Designing a Minibinder Against the Toxin RelE

The target is the addiction module toxin RelE from Mycobacteriaceae: MADRDAQPWRIELSKEVDQWLDTLPLKAKAQAVRALDLLSERGTELGMPHSRKLADRLWELRFRCERVNQRITSTVEPKRRIITLTTFGKQRNNKRKEVQRARNVLRRHRGDSR

The starting design is a 67-residue minibinder: EEEMTREELKKEYKELEKELEEVYKLIERREKSAKKGSGSSKFSPFMYRLAAEFEREMEKLLEKLKQ

Predicted complex (target, then binder):
């Protein structure tokens, strides 16, 4: 309640996440928007089941998108910014591959910031 | 492509209307927060585009109901 008076977190959409959002049917877009809105409101205070730390400076936002358990990975930057990186639908055997892909994207993002 | 009945069209319209109301509630909350703080979120323009997309789909359903 008290922290709701703070400014919302600025969500910056990567090209991948932005393009993915544009491909969604309307009801799925609304589900994704609600999840991102929750992330914007709660930021680093958002925890399980909605958010999970995957690795150093790498987080995943977790939400249902129609019939898919969707993930959006992100990293936190100064000035209350959250930078999205990748998105994927969770499958039985794809977690390790997708986490490594997100780590690679994060590494490139941090390198470009130099 | 199967033709929807008039009852199916009305039901879909009501579902889209309900979803659009939720999108406008989200927009309103973020606008109130932005007025108290500085800077806009890149996420907010997406919400407006989403609302417009819902409105366009609802207009299409209304045109079908007039036929």
């Amino acid at each position: 309640m008290a922290d709701r008076d703070a400014q919302p977190w600025r969500i910056e959409l990567s090209k991948e996440v932005d393009q993915w959002l544009d491909t969604l049917p309307l009801k799925a877009k609304a589900q994704a928007v609600r999840a991102l809105d929750l992330l914007s409101e709660r930021g680093t205070e958002l925890g399980m089941p909605h958010s999970r730390k995957l690795a150093d400076r790498l987080w995943e936002l977790r939400f249902r998108c129609e019939r898919v358990n969707q993930r959006i990975t992100s990293t936190v930057e100064p000035k209350r910014r959250i930078i999205t990186l990748t998105t994927f639908g969770k499958q039985r055997n794809n977690k390790r591959k997708e986490v490594q892909r997100a780590r690679n994207v994060l590494r490139r993002h941090r390198g470009d910031s130099r | 492509e199967e033709e929807m009945t008039r009852e199916e069209l009305k039901k879909e319209y009501k579902e889209l209307e309900k979803e659009l109301e939720e999108v406008y509630k989200l927009i309103e909350r973020r606008e109130k927060s932005a007025k108290k703080g500085s800077g806009s979120s890149k996420f907010s323009p997406f919400m407006y585009r989403l609302a417009a997309e819902f409105e366009r789909e609802m207009e299409k359903l209304l045109e079908k109901l007039k036929q």

The binder's two helices, joined by a loop, lie against a helical face of the target. There, target L21, L26, A30, V33 and L36 offer nonpolar surface among the charged K27, K29, R34 and D37. The site extends to the target's strand from R10 to E12 and the loop before it. All structures and outcomes here are computed, and none has been measured. Substitutions always refer to the binder, and each mutant is compared with the parent sequence, the best design up to that point.

What does E12D+E19R do, given that binder E12 and E19 form salt bridges with target K27 and R34, respectively? Computed binding goes down, and the mutant has no reliable placement on the target. The shorter aspartate may fall short of K27, and the arginine may repel R34, but the two effects cannot be separated.

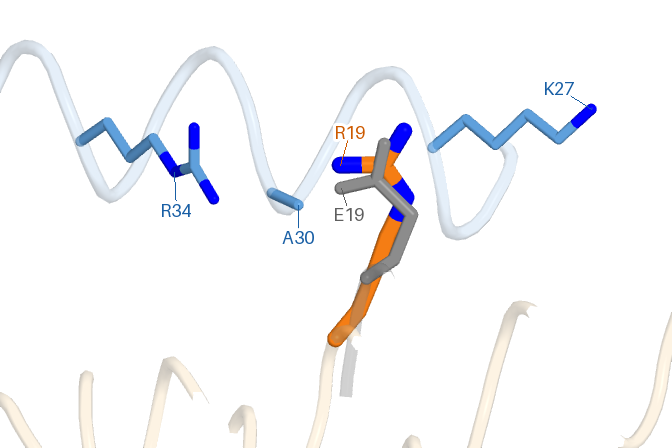
E19R near target K27, A30 and R34, with the old side chain gray, the new one orange and target residues blue. Throughout, dashed lines are the polar contacts of just the one model drawn; the text follows the consensus of the predictions, so the two can differ.

What about S38R+G39N, in the binder's loop, where S38 grazes target Q7 and G39 grazes target R10? The pair is predicted to be harmless, with no real gain. The arginine rests against target D5, while the asparagine only brushes target Q7 and P8. These peripheral contacts probably contribute little.

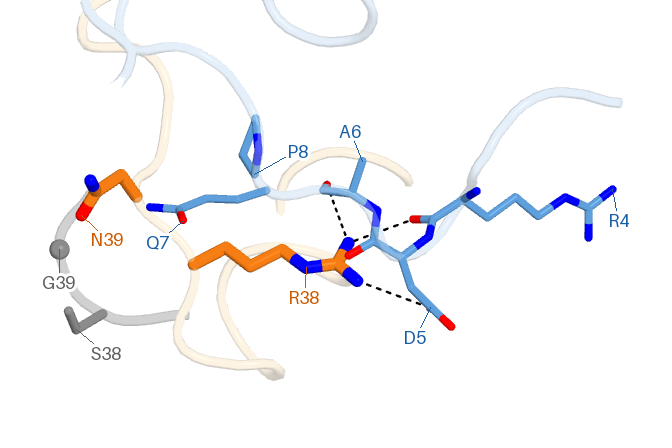
S38R+G39N beside target R4 through P8, with the old binder laid onto the new pose.

How does R29Y+S33F fare, when binder R29 in the first helix pairs with target D37 and binder S33 sits against target P8? It is computed to be strongly favorable and becomes the parent sequence. The tyrosine lies against target R4 and P8 and hydrogen-bonds to the backbone of target A6, while the phenylalanine covers target D5 through P8. Binder K32 also gains a salt bridge with target D5, and binder F43 reaches target I11. The broad rings likely give the target's N-terminal loop a surface to settle on, outweighing the lost charge pair.

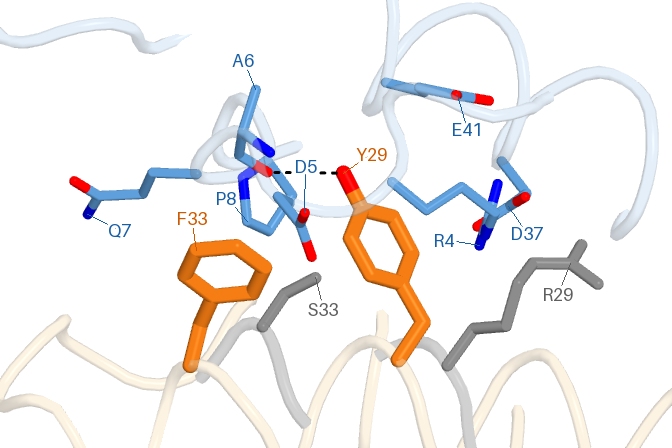
R29Y+S33F with target R4 through P8, D37 and E41.

What follows from G39V+K42Q+F54A? Binder G39 skims target R10, while in the second helix K42 leans on target E12 and F54 on target L26 and A30. Computed binding goes down sharply, and no dependable complex emerges. Removing the large ring from a nonpolar patch is a plausible cause, though this mutant cannot assign the blame.

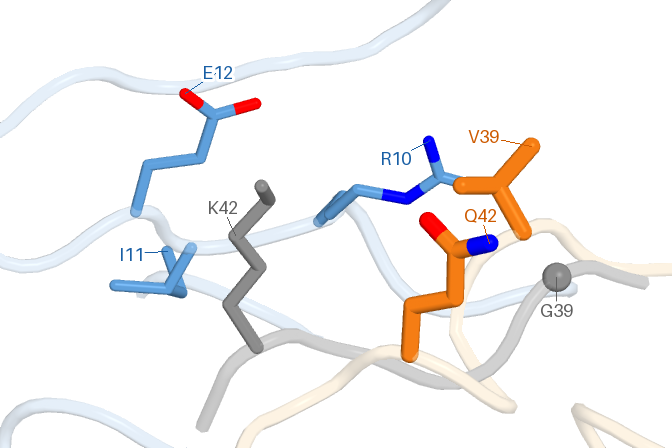
K42Q and G39V near target R10, I11 and E12, with the mutant laid onto the earlier design's pose.

What is the effect of Y24R+F46S, where binder Y24 has no lasting target contact and binder F46 nestles against target L21, K29 and V33? The combination is predicted to be very harmful, again leaving the binding mode uncertain. Suspicion falls on F46S, since a small polar serine cannot cover the surface that a phenylalanine does.

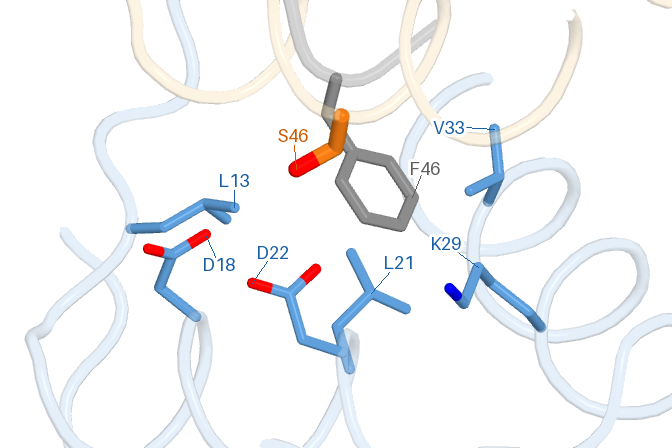
F46S amid target L13, D18, L21, D22, K29 and V33.

Consider E19D+L50A: binder E19 pairs with target R34, and binder L50 touches target K29, A30 and V33. What happens when both shrink? The result is computed to be unfavorable. The aspartate keeps the salt bridge and touches target A30, but the alanine retains only a glancing contact with target K29. Binder R30 also loses its salt bridge with target D37, and binder F43 leaves target I11. Thinner packing at position 50 is the likelier cause, although it is not isolated.

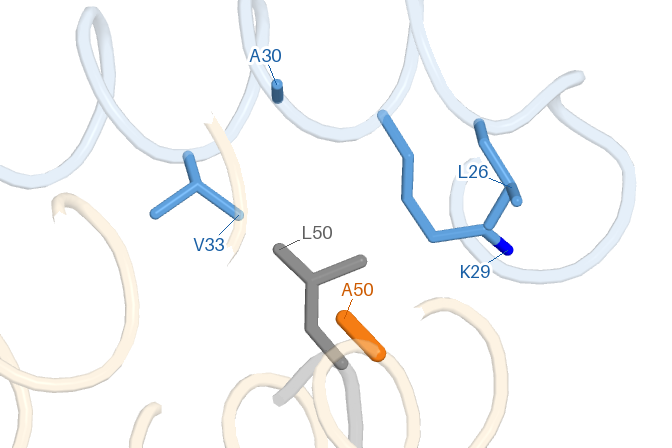
L50A facing target L26, K29, A30 and V33.

How does E19Y+L26I+K42S compare, with binder E19 bridging to target R34, binder L26 against target D37, and binder K42 against target E12? Computed binding goes up, and all three substitutions enter the parent sequence. The tyrosine lies on target K27 and A30, the isoleucine stays on target D37, and the serine hydrogen-bonds to the backbone of target I11 and L13. Binder E22 now pairs with target R34, and binder K32 bonds to the backbone of target R4. The gain may come from adding ring packing and backbone bonds while R34 keeps an acidic partner, but no single substitution can be credited.

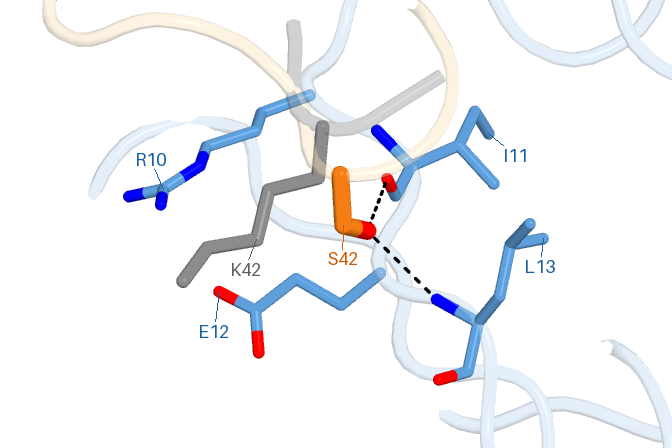
K42S alongside target R10, I11, E12 and L13.

What does F46S do alone, replacing the ring that meets target L21, K29 and V33? It is computed to be highly unfavorable. The serine makes no persistent contact with the target, which suggests that the ring is a hydrophobic anchor. Its loss could by itself explain the result for Y24R+F46S.

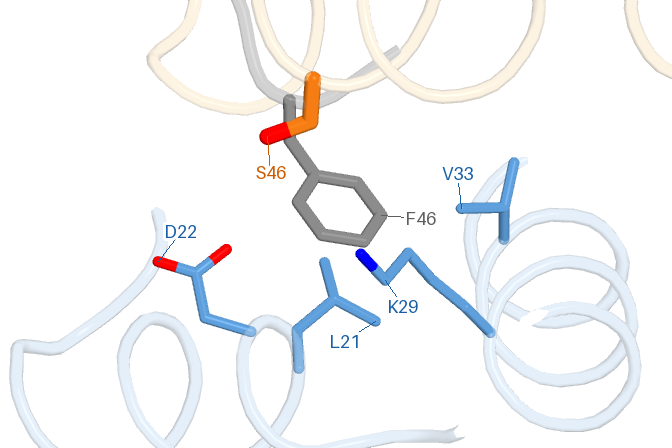
F46S opposite target L21, D22, K29 and V33.

What becomes of the design with E12Q, which puts an amide in place of the binder acid paired with target K27? The substitution is predicted to be harmful. The glutamine holds no stable target contact, and binder L16 also slips off K27. Because glutamine is about the size of glutamate, the charge seems to matter. The earlier mutant containing E12D hints that reach may matter too.

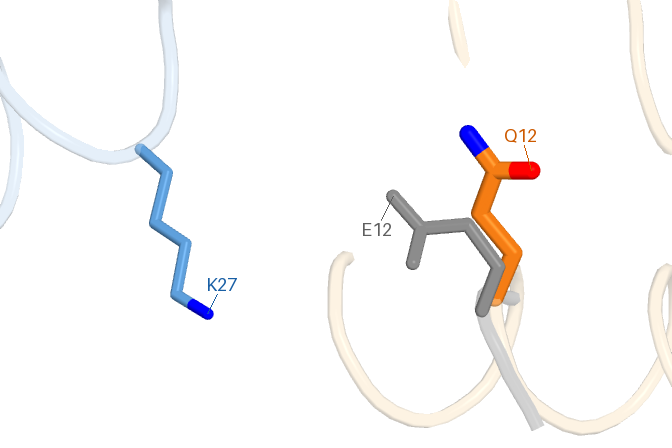
E12Q and target K27.

What should be expected of E22M+S40R+F54Q? Binder E22 pairs with target R34, binder S40 shares a backbone hydrogen bond with target R10, and binder F54 covers target L26 and A30. Computed binding goes down steeply, with no trustworthy arrangement of the two proteins. The mutant removes a charge pair, enlarges a loop residue and makes a nonpolar contact polar, and any of these could contribute.

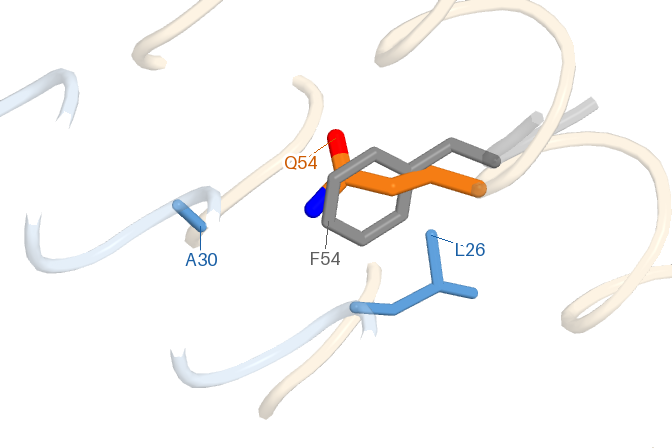
F54Q near target L26 and A30.

Where does F33N lead, given that binder F33 spans target D5 through P8? It is computed to be unfavorable. The asparagine touches only P8, as the original serine did, and binder K32 loses its hydrogen bond to the backbone of target R4. This supports a role for the ring at position 33 in the earlier gain, probably through its wide coverage of the target loop.

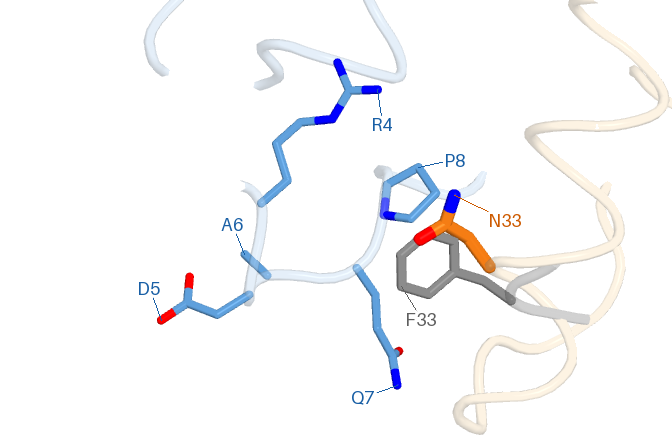
F33N next to target R4 through P8.

What happens with F54A by itself, removing the ring that rests on target L26 and A30? It is predicted to be severely harmful. The alanine still touches target L26 but not A30, and although binder L50 now reaches target L26, binder E15 and L16 both lose target K27. The ring appears to seat this end of both binder helices, consistent with the two earlier mutants that replaced it.

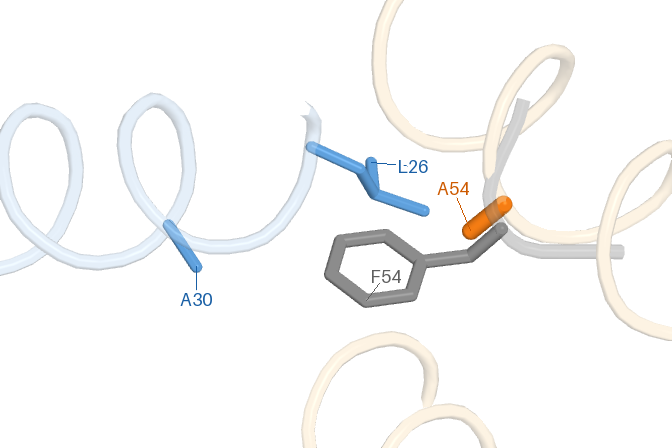
F54A facing target L26 and A30.

How does the design respond to S38G, at a binder loop residue that just brushes target Q7? Computed binding stays about level. The glycine lightly touches target R10, and binder R30 gains a hydrogen bond to the backbone of target W9 without clear benefit. With serine, arginine and glycine all tolerated, the side chain here seems to matter little.

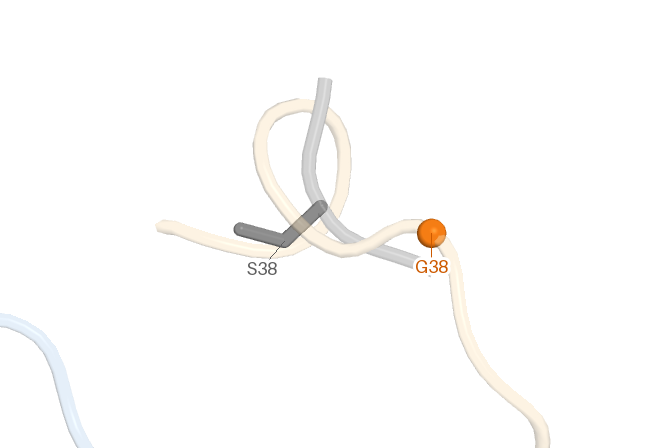
S38G, with the old binder laid onto the new pose and no target residue close enough to be drawn.

What about Y24R alone, at a position in the binder's first helix that makes no regular contact with the target? It is predicted to be helpful and is carried into the parent sequence. The arginine stays clear of the target as well, so the contacts do not explain the gain. The result does reinforce F46S as the source of the loss in Y24R+F46S.

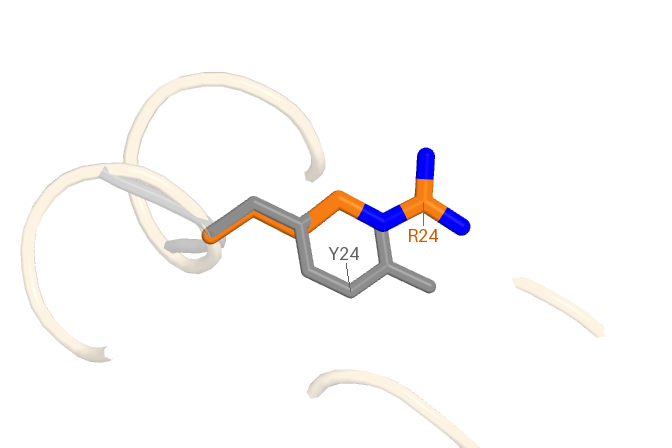
Y24R, with no target residue close enough to be drawn.

What comes of G39D+K60R, when binder G39 only skims target R10 and binder K60 has no sustained target contact? The pair is computed to be neutral. The aspartate still just grazes R10, forming no salt bridge despite the opposite charges, and the arginine remains off the interface. Both positions are probably too peripheral to add much.

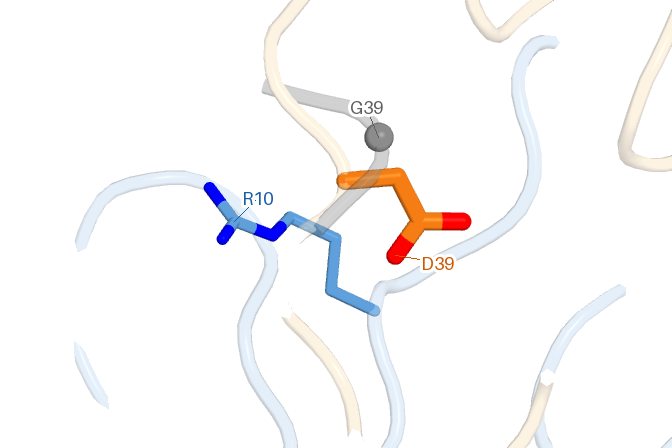
G39D near target R10.

How does Y48R+R49K+A52G perform? In the binder's second helix, Y48 and A52 do not engage the target, while R49 forms salt bridges with target D18 and D22. The mutant is predicted to be harmless but no improvement. Positions 48 and 52 remain out of contact, the lysine keeps only D22, and binder L50 picks up target A30. The bridge to D18 appears dispensable here.

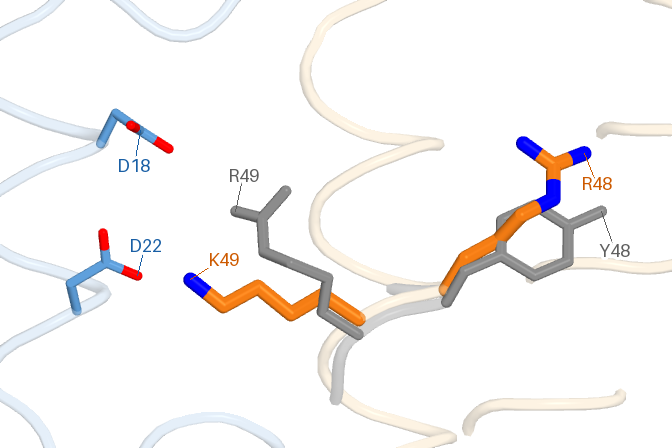
R49K and Y48R with target D18 and D22.

What does E1H+K25A+R49K do, where binder E1 is free of the target, binder K25 touches target M1, and binder R49 pairs with target D18 and D22? Computed binding is essentially unchanged. The histidine stays unengaged, the alanine just reaches target R4, and the lysine again holds D22 alone. The contact with target M1 likely counts for little.

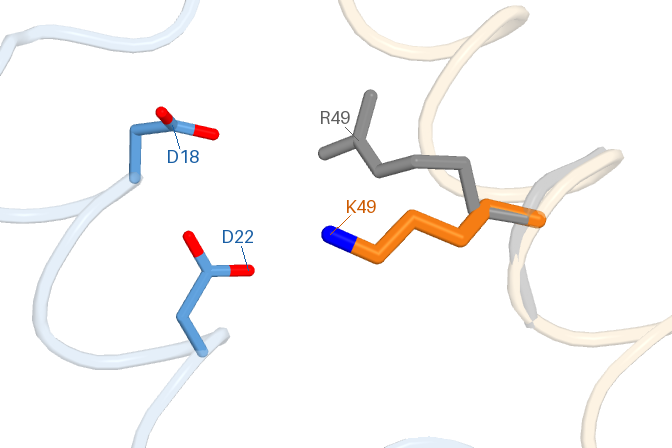
R49K opposite target D18 and D22.

The best design overall carries E19Y+Y24R+L26I+R29Y+S33F+K42S. It is computed to be far more favorable than the start, with a confidently predicted interface, and its sequence is: EEEMTREELKKEYKELEKYLEEVRKIIEYREKFAKKGSGSSSFSPFMYRLAAEFEREMEKLLEKLKQ

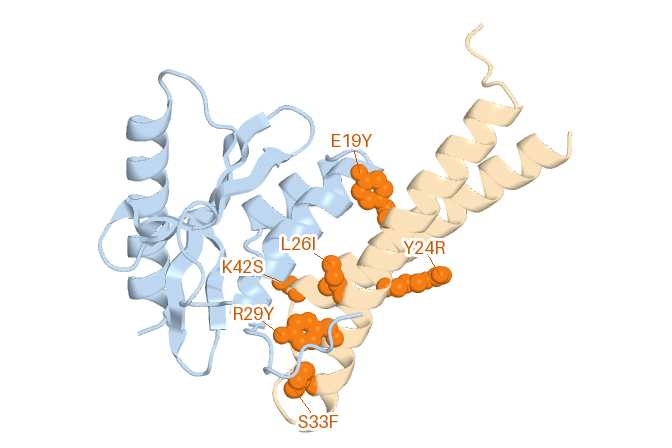
The whole final complex, with the target pale blue, the binder pale orange and side chains that differ from the start as orange spheres.

The predictions favor a binder that covers the target's helical face with large nonpolar side chains. Binder F46, on target L21, K29 and V33, and binder F54, on target L26 and A30, have the clearest support, with binder F43, M47 and L50 filling out that surface. They also favor an aromatic ring at binder position 33 against the target's N-terminal loop, accompanied by Y29, and a glutamate at binder position 12 for target K27. Binder Y19, I26 and S42 are favored as a set, with the serine bonding to the target backbone and binder E22 pairing with target R34. Arginine is preferred to tyrosine at binder position 24, for reasons the interface does not reveal.

Binder positions 38 and 39 tolerate varied side chains, and either arginine or lysine serves at 49. The changes to avoid, according to the predictions, are small or polar replacements for binder F33, F46 and F54, removal of the charge at binder position 12, and probably the trimming of binder L50.